Designing a minibinder against TssJ

An exposed protein surface that mixes greasy and charged groups poses a double problem: a binder has to cover the nonpolar side chains without stranding the polar ones away from water. The site on TssJ, a type VI secretion system lipoprotein from Dyella, was such a surface, assembled from strands, loops and a helical stretch.

Target sequence: MKPFFLTTLRAAMLLTLTMLTGCGAWQTTKDTSTDVSRAIFVAKVKQMHLVIEGRAELNRDERGASLPVAMRVYQLKDAKAFEQATYAQLLHDADRVLKADALSHTDIVLAPQATITLNTPMADNAQYVGVVAFFRDPSHAAWRLVMPKAQWKKTDPVTLSVIGNTLEREGDAP

Starting binder, 72 residues: MLDEQDQQMAAAILRQLKAYDREQERRNRGASRRRRRRYRRAVRILRRAVRRPRNRKQLFRAYLAILKILLR

The two are predicted to dock like this:
Amino acid sequence: MKPFFLTTLRAAMLLTLTMLTGCGAWQTTKDTSTDVSRAIFVAKVKQMHLVIEGRAELNRDERGASLPVAMRVYQLKDAKAFEQATYAQLLHDADRVLKADALSHTDIVLAPQATITLNTPMADNAQYVGVVAFFRDPSHAAWRLVMPKAQWKKTDPVTLSVIGNTLEREGDAP
Amino acid sequence: MLDEQDQQMAAAILRQLKAYDREQERRNRGASRRRRRRYRRAVRILRRAVRRPRNRKQLFRAYLAILKILLR
Repeated sequence: MKPFFLTTLRAAMLLTLTMLTGCGAWQTTKDTSTDVSRAIFVAKVKQMHLVIEGRAELNRDERGASLPVAMRVYQLKDAKAFEQATYAQLLHDADRVLKADALSHTDIVLAPQATITLNTPMADNAQYVGVVAFFRDPSHAAWRLVMPKAQWKKTDPVTLSVIGNTLEREGDAP
Repeated sequence: MLDEQDQQMAAAILRQLKAYDREQERRNRGASRRRRRRYRRAVRILRRAVRRPRNRKQLFRAYLAILKILLR
């Protein structure tokens, strides 16, 4: 009698058991880790580190002269009211329109060719940062920007660029 | 103490206010005398605030007040 089939059968069982254990545990652990990691990263943004760059062309008047622009940076529980607000509502009546959602705001005046750095605590229940630029002529302007708090996990600081009548986040590939 | 950037900003706002004050008076020629007086009074208050801002918060408020007049 040859013992080869007993040895081969034991080796096959061990190989099968190893492969089954490895595959199943890996997939389950990966899924659980992904969910926990996502929750932890969103909850752990503690600072709003925001850089705002004004270009040479900024908020031009009817003669083409660049002017400074007043800006407001909101920390928000929810972005809906801010996204739905008109320019006039944010200019005249923001406290009433945003009362349910706004946690805090920071006011700045940005000059042409200036850079302003904000480093303020991110409120624990903030979920979004909303930025409004009060351009002199809003009719053809990109005067509003909303970012989820998770944006600070992708880039820190978050950098904004203000050129002409356009407020935008830097870091998008050309 | 305001820096050179803040002084340049105040001067630019003052120039813009003077131009729009003249334009608003011409466009509002048919408006009531009370409305025109309110515009002129508001412009005087804001001009004073812009020429001698005590801090950046006051300058921000003056900027918004001027903008509210310009967009009416």

All structures and binding effects described here were model predictions, and experiments might show otherwise.

The binder began with its first and third helices against the site. Helix 1 lay along the target's Leu67 and Pro68, while helix 3 reached from the strands bearing Ala70 and Val109 to Leu91 and Phe134. Each step made substitutions in the binder and compared the variant with the reference, the best design up to that point.

Step 1 introduced I13E/F60L/L64A, and predicted affinity decreased as a result. No reliable pose emerged. In the reference, Phe60 had covered the target's Ala70, Met71, Arg72, Asp107, Ile108 and Val109, Leu64 had rested on its Leu91 and Phe134, and Ile13 had grazed its Pro68. Shrinking two nonpolar side chains and adding a charge could each have contributed.

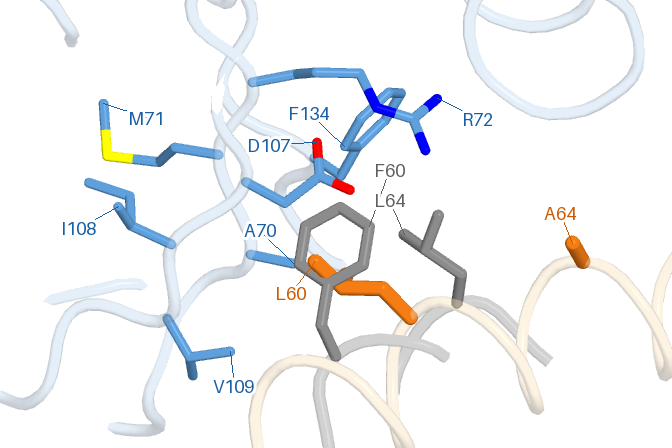
F60L/L64A laid onto the earlier pose near target Ala70, Val109 and Phe134, with old side chains gray, new ones orange and target residues blue. Each close-up shows one of several predicted models, with close polar atoms joined by dashes; the text follows the consensus of the predictions, so the two can differ.

In step 2, predicted binding affinity following K68R turned out about the same. Like the lysine, the arginine lay against the target's Leu91 and His92, and it added a hydrogen bond to the Leu91 backbone. An exposed hydrogen bond competes with water, which may explain the lack of benefit. The starting design remained the reference.

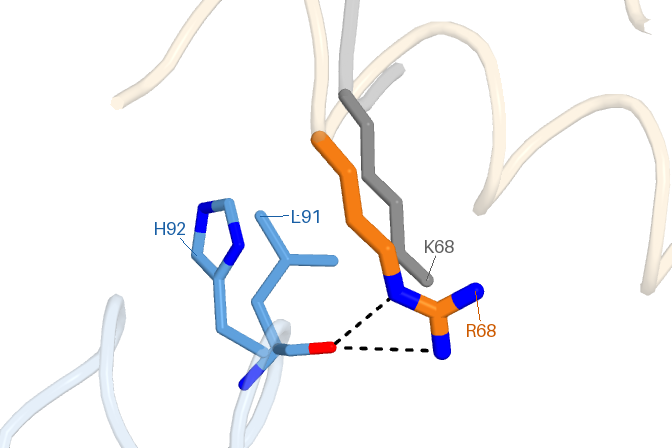
K68R beside target Leu91 and His92.

Against the reference, the A12N/Y63M/L67F variant of step 3 lost heavily on predicted affinity and could not be placed with confidence. Ala12 had sat against the target's Pro68, and binder Leu67 against its Leu91, Phe134 and Arg136. Tyr63 had hydrogen-bonded to the target's Asn59 and backbone. Crowding and lost hydrogen bonds were both plausible causes.

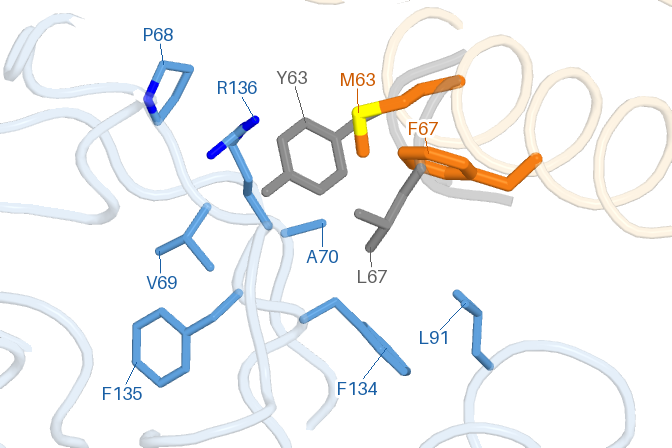
Y63M/L67F laid onto the earlier pose near target Pro68, Ala70, Leu91 and Phe134.

As a result of I13W/Y39H in step 4, computed affinity increased. Where isoleucine had only brushed the target's Pro68, tryptophan packed against it and hydrogen-bonded to its backbone. An indole suits such a spot, offering both a broad nonpolar face and an NH donor. Binder Gln5 also picked up a contact with target Ala111. Position 39, in helix 2, had no lasting contact before or after, so Trp13 was the likelier cause, though it was not tested alone. Both substitutions entered the reference.

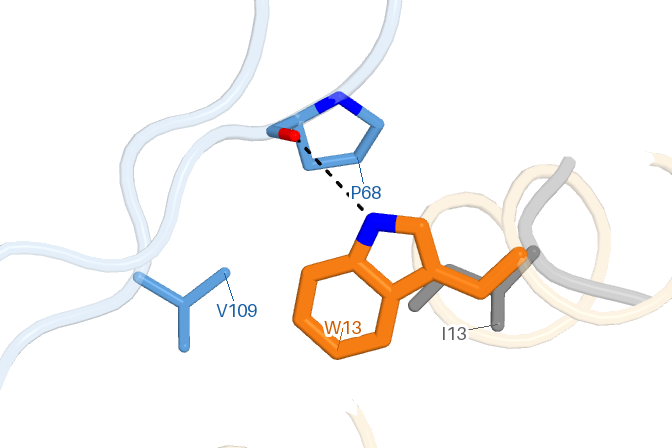
I13W beside target Pro68 and Val109.

In step 5, predicted affinity following Y63D turned out far lower, and the model found no dependable pose. Tyr63 had packed on the target's Ala70 and hydrogen-bonded to its Asn59 and the Phe134 backbone. Aspartate probably left a gap and put a charge, costly to strip of water, into largely nonpolar surroundings.

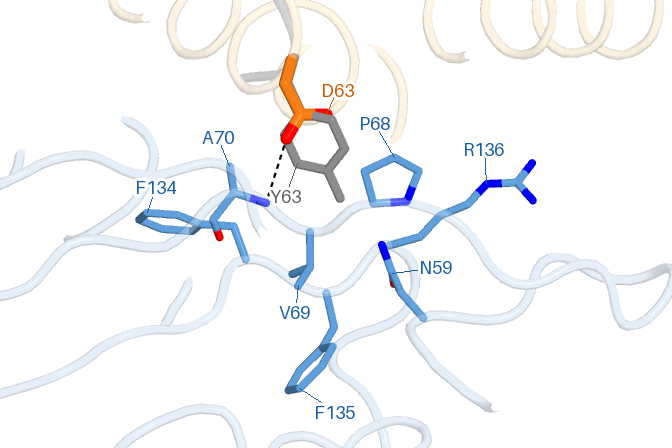
Y63D near target Asn59, Ala70 and Phe134.

Step 6 tried Q16R/F60N/K68T, which fell far behind the reference on predicted affinity and gave no trustworthy pose. Gln16 had hydrogen-bonded to the target's Asp61 and Arg136, so an arginine there might have met repulsion from Arg136. Asparagine lacked the broad ring with which Phe60 covered the strands, and threonine was probably too short to reach the target's Leu91 and His92. Their separate effects were unknown.

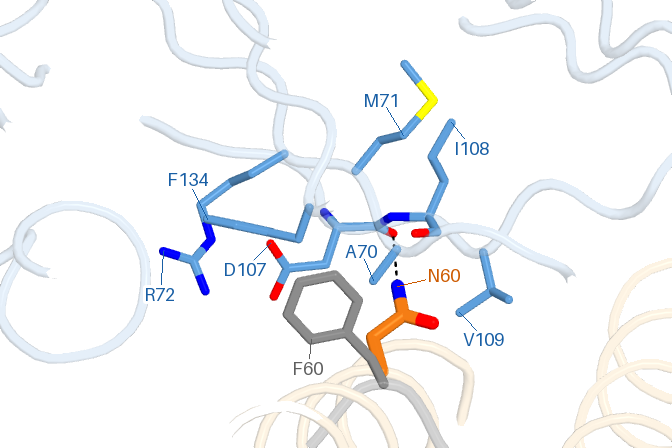
F60N near target Ala70, Arg72, Asp107 and Val109.

With A12L/F60I in step 7, modelled affinity dropped sharply and the pose became uncertain. Isoleucine kept position 60 nonpolar, but its branched shape may have covered the strands less well than a flat ring. Leucine may equally have been too large where Ala12 met the target's Pro68.

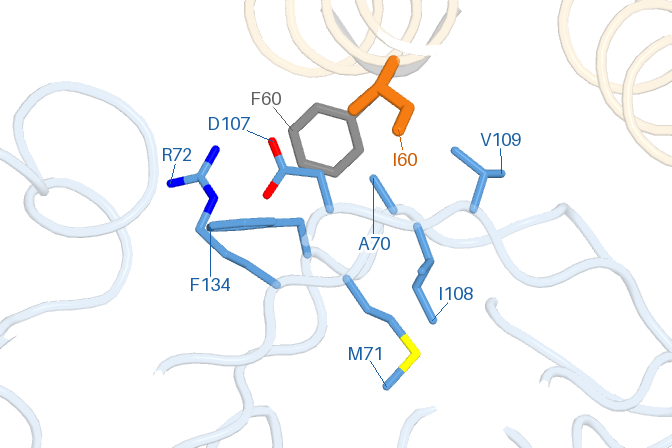
F60I near target Ala70, Met71, Ile108 and Val109.

Predicted affinity following F60A/L67T, in step 8, turned out much lower, again without a credible pose. Alanine removed the ring from the target's strands, while threonine put a shorter, more polar group where leucine had met the target's Leu91, Phe134 and Arg136. Both presumably reduced the buried nonpolar surface.

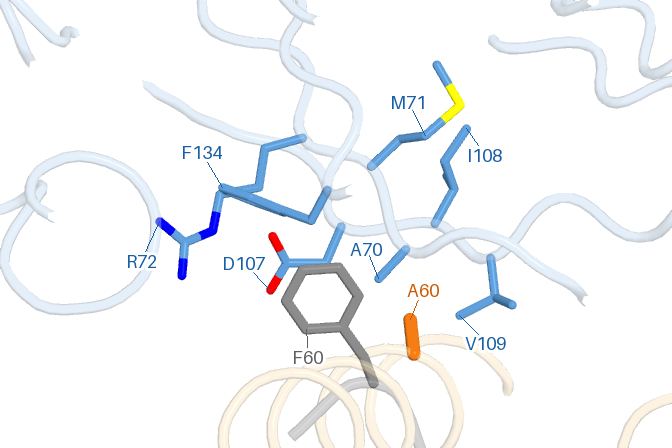
F60A near target Ala70, Arg72 and Val109.

Against the reference, the K57Q variant of step 9 won on predicted affinity. Lys57, in helix 3, had made no persistent contact, whereas glutamine lay against the target's Asp107 and hydrogen-bonded to it. Binder Met9 also gained a contact with target Pro112. Lysine might seem the natural partner for aspartate, but the shorter, neutral amide apparently fitted the geometry better. Gln57 was carried forward.

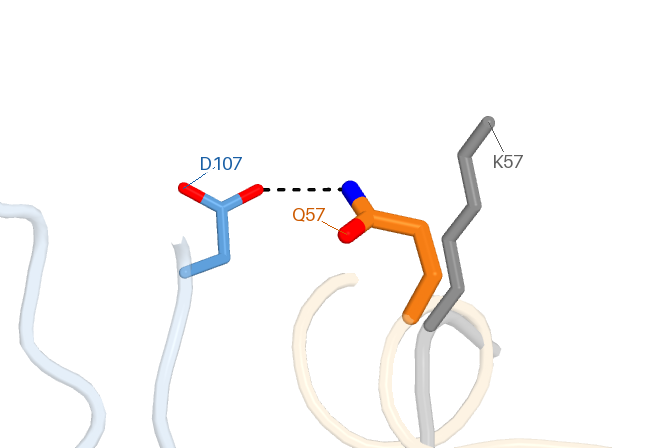
K57Q beside target Asp107.

As a result of Y63I/K68R in step 10, predicted affinity rose. In the current reference, Tyr63 no longer showed its earlier hydrogen bonds and simply packed on the target's Pro68 and Val109. Isoleucine settled against target Ala70 and Val109, and Arg68 again bonded to the Leu91 backbone. In helix 1, Met9 traded the target's Pro112 for Val109, and Ala12 regained Pro68.

Since K68R alone had made little difference, Ile63 was the likelier contributor, although that comparison used an earlier reference. Read alongside Y63D, the result suggested that nonpolar packing mattered more here than the tyrosine hydroxyl. Both substitutions were kept.

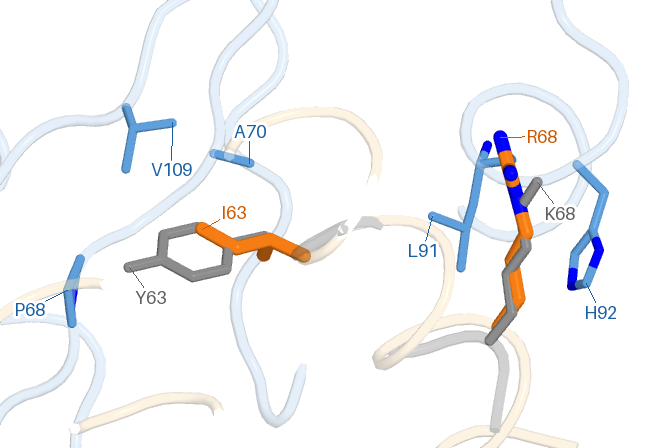
Y63I/K68R with target Pro68, Ala70, Val109, Leu91 and His92.

In step 11, computed affinity following L59F/F60Y/L64M turned out far lower, and the binder shifted on the target. Phe59 lost the contact that leucine had made with target Val109. Tyr60 touched the strand from Asp107 to Val109 but no longer Ala70, Met71 or Arg72, while Met64 kept leucine's partners, Leu91 and Phe134. Binder Leu71 gained a contact with target Leu91, but Gln5, Met9 and Ala12 each lost one. Added bulk on helix 3 may have displaced helix 1 as well.

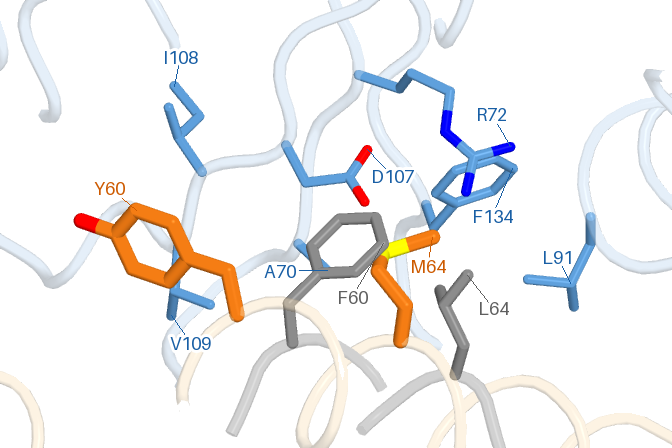
F60Y/L64M with target Ala70, Arg72, Leu91, Val109 and Phe134.

The M9I/V43I/N55T variant of step 12 beat the reference on predicted affinity. Ile9 met the same target residues as methionine had, Pro68, Val109 and Ala111, while position 43 in helix 2 and position 55 in a loop had no stable target contact either way. Phe60 regained target Ile108, but Leu59 lost Val109 and Ile63 lost Ala70. These contacts did not clearly explain the gain, though a less flexible side chain at position 9 or a steadier fold might have helped. All three substitutions were retained.

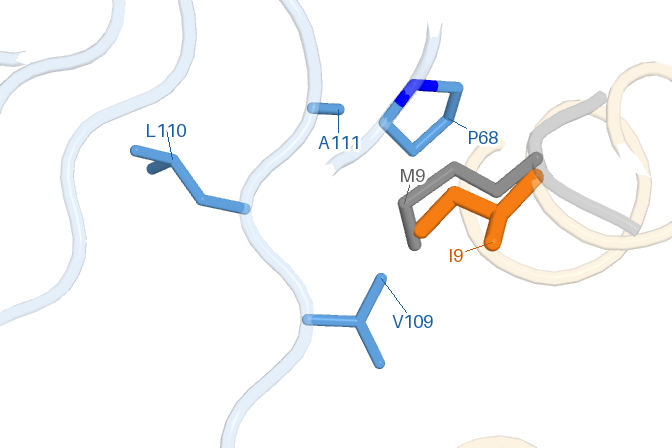
M9I beside target Pro68, Val109 and Ala111.

As a result of Y20E in step 13, predicted affinity fell steeply, and no reliable pose remained. Tyr20, in helix 1, had made no consistent target contact, so lost contacts could not explain this. The ring may have supported the binder's own fold, or the new negative charge may have been unwelcome near the target loop carrying Asp61 and Glu62.

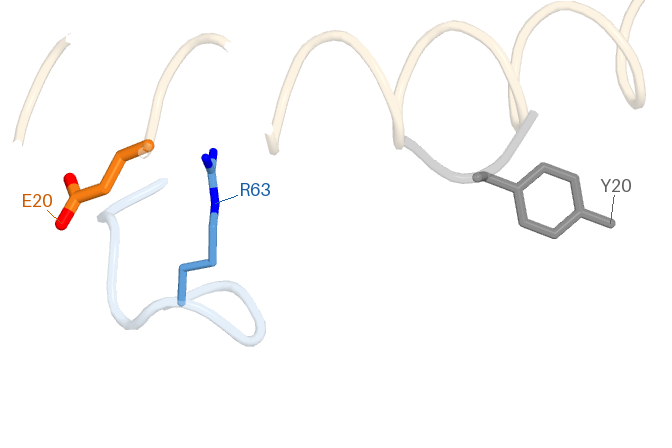
Y20E laid onto the earlier pose near target Arg63.

In step 14, modelled affinity following Y20E/L64I turned out far lower, with an unresolved pose. Leu64 had rested on the target's Phe134, and isoleucine branches closer to the backbone, which could alter that fit. Because Y20E alone had caused a large loss, little could be learned about Ile64.

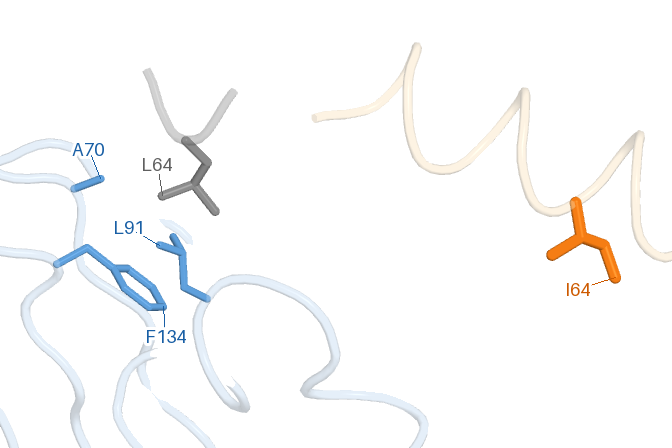
L64I laid onto the earlier pose near target Ala70, Leu91 and Phe134.

Against the reference, Y20E/R56M in step 15 lost by a wide margin on predicted affinity and yielded no convincing pose. Neither Tyr20 nor Arg56, in helix 3, had held a target contact. Methionine evidently did not make up for the glutamate.

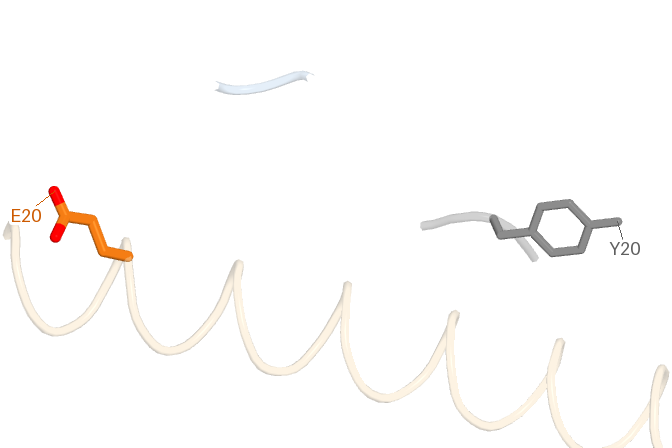
Y20E laid onto the earlier pose, with no target residue close enough to be drawn.

Step 16 combined Q16S/Y20E, and predicted affinity decreased greatly, leaving the placement in doubt. Gln16 had packed on the target's Leu67 and bridged its Asp61 and Arg136, as an amide can by both donating and accepting hydrogen bonds. Serine was probably too short for this, but Y20E masked any separate cost.

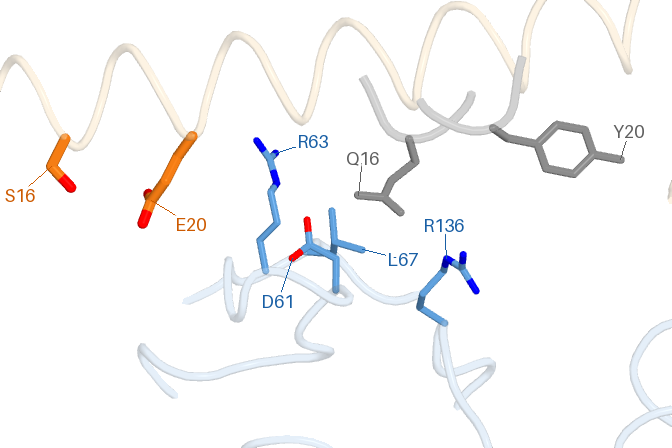
Q16S/Y20E laid onto the earlier pose near target Asp61, Leu67 and Arg136.

In step 17, computed affinity following F60Y/L67P turned out much lower, with no secure pose. Tyrosine added a hydroxyl to the ring that covered the target's strands. Proline removed the leucine that met the target's Leu91, Phe134 and Arg136 and, lacking a backbone NH, probably disrupted helix 3. Either could have been responsible.

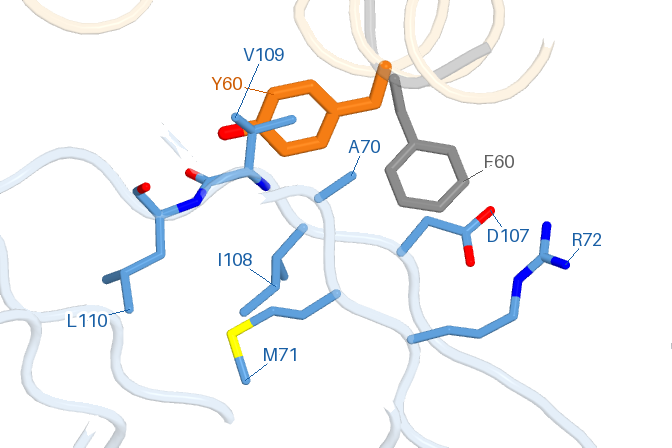
F60Y laid onto the earlier pose near target Ala70, Arg72, Asp107 and Val109.

The Q16S/A19G/Y20E variant of step 18 trailed the reference badly on predicted affinity and could not be positioned reliably. Besides giving up the Gln16 amide and the Tyr20 ring, it replaced Ala19, which had no regular target contact, with glycine, which tends to loosen a helix. Y20E could have accounted for the loss by itself.

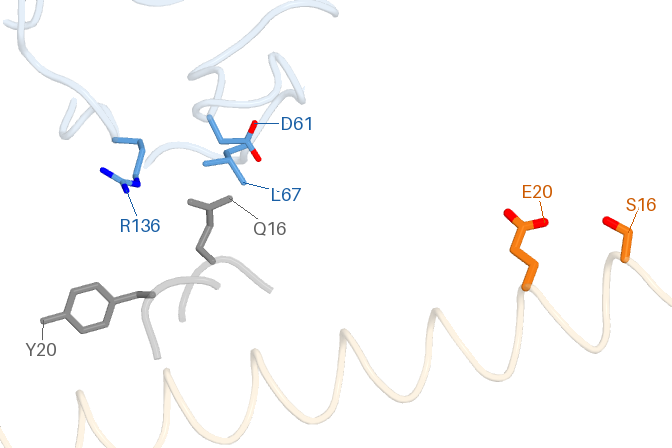
Q16S/Y20E laid onto the earlier pose beside target Asp61, Leu67 and Arg136.

The best design overall was therefore that of step 12, carrying M9I/I13W/Y39H/V43I/N55T/K57Q/Y63I/K68R. It was predicted to bind far better than the starting design, and its interface was modelled with confidence.

Final binder: MLDEQDQQIAAAWLRQLKAYDREQERRNRGASRRRRRRHRRAIRILRRAVRRPRTRQQLFRAILAILRILLR

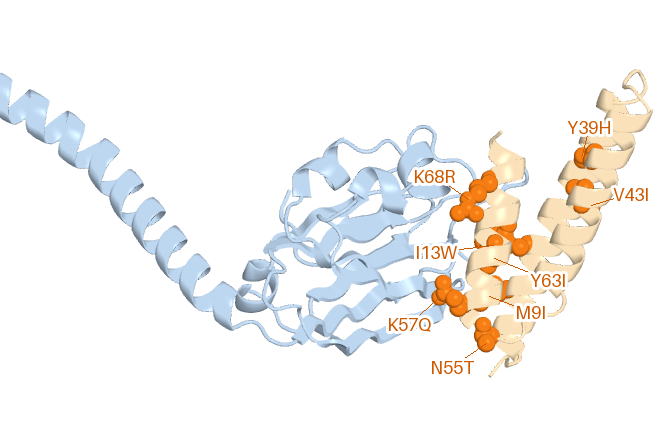
The final complex, with the target pale blue, the binder pale orange and side chains that differ from the start as orange spheres.

The predictions favored a nonpolar core on helix 3: phenylalanine at binder position 60 across the target's strands, isoleucine at 63 on its Val109, leucines at 64 and 67 around its Phe134, and leucine at 71 on its Tyr87 and Pro138. On helix 1, they favored isoleucine at 9, alanine at 12 and tryptophan at 13 around the target's Pro68, with the indole bonding to its backbone. At the polar margins, glutamines suited position 16, between target Asp61 and Arg136, and position 57, beside target Asp107. Either lysine or arginine served at 68, next to the target's Leu91 and His92.

The clearest things to avoid, by these predictions, were aspartate at 63 and glutamate at 20, even though Tyr20 lay outside the steady contacts. Every variant that replaced Phe60, Leu64 or the binder's Leu67 also had lower predicted affinity, but each carried other substitutions, so the case for keeping those residues rested on their contacts and that repeated pattern.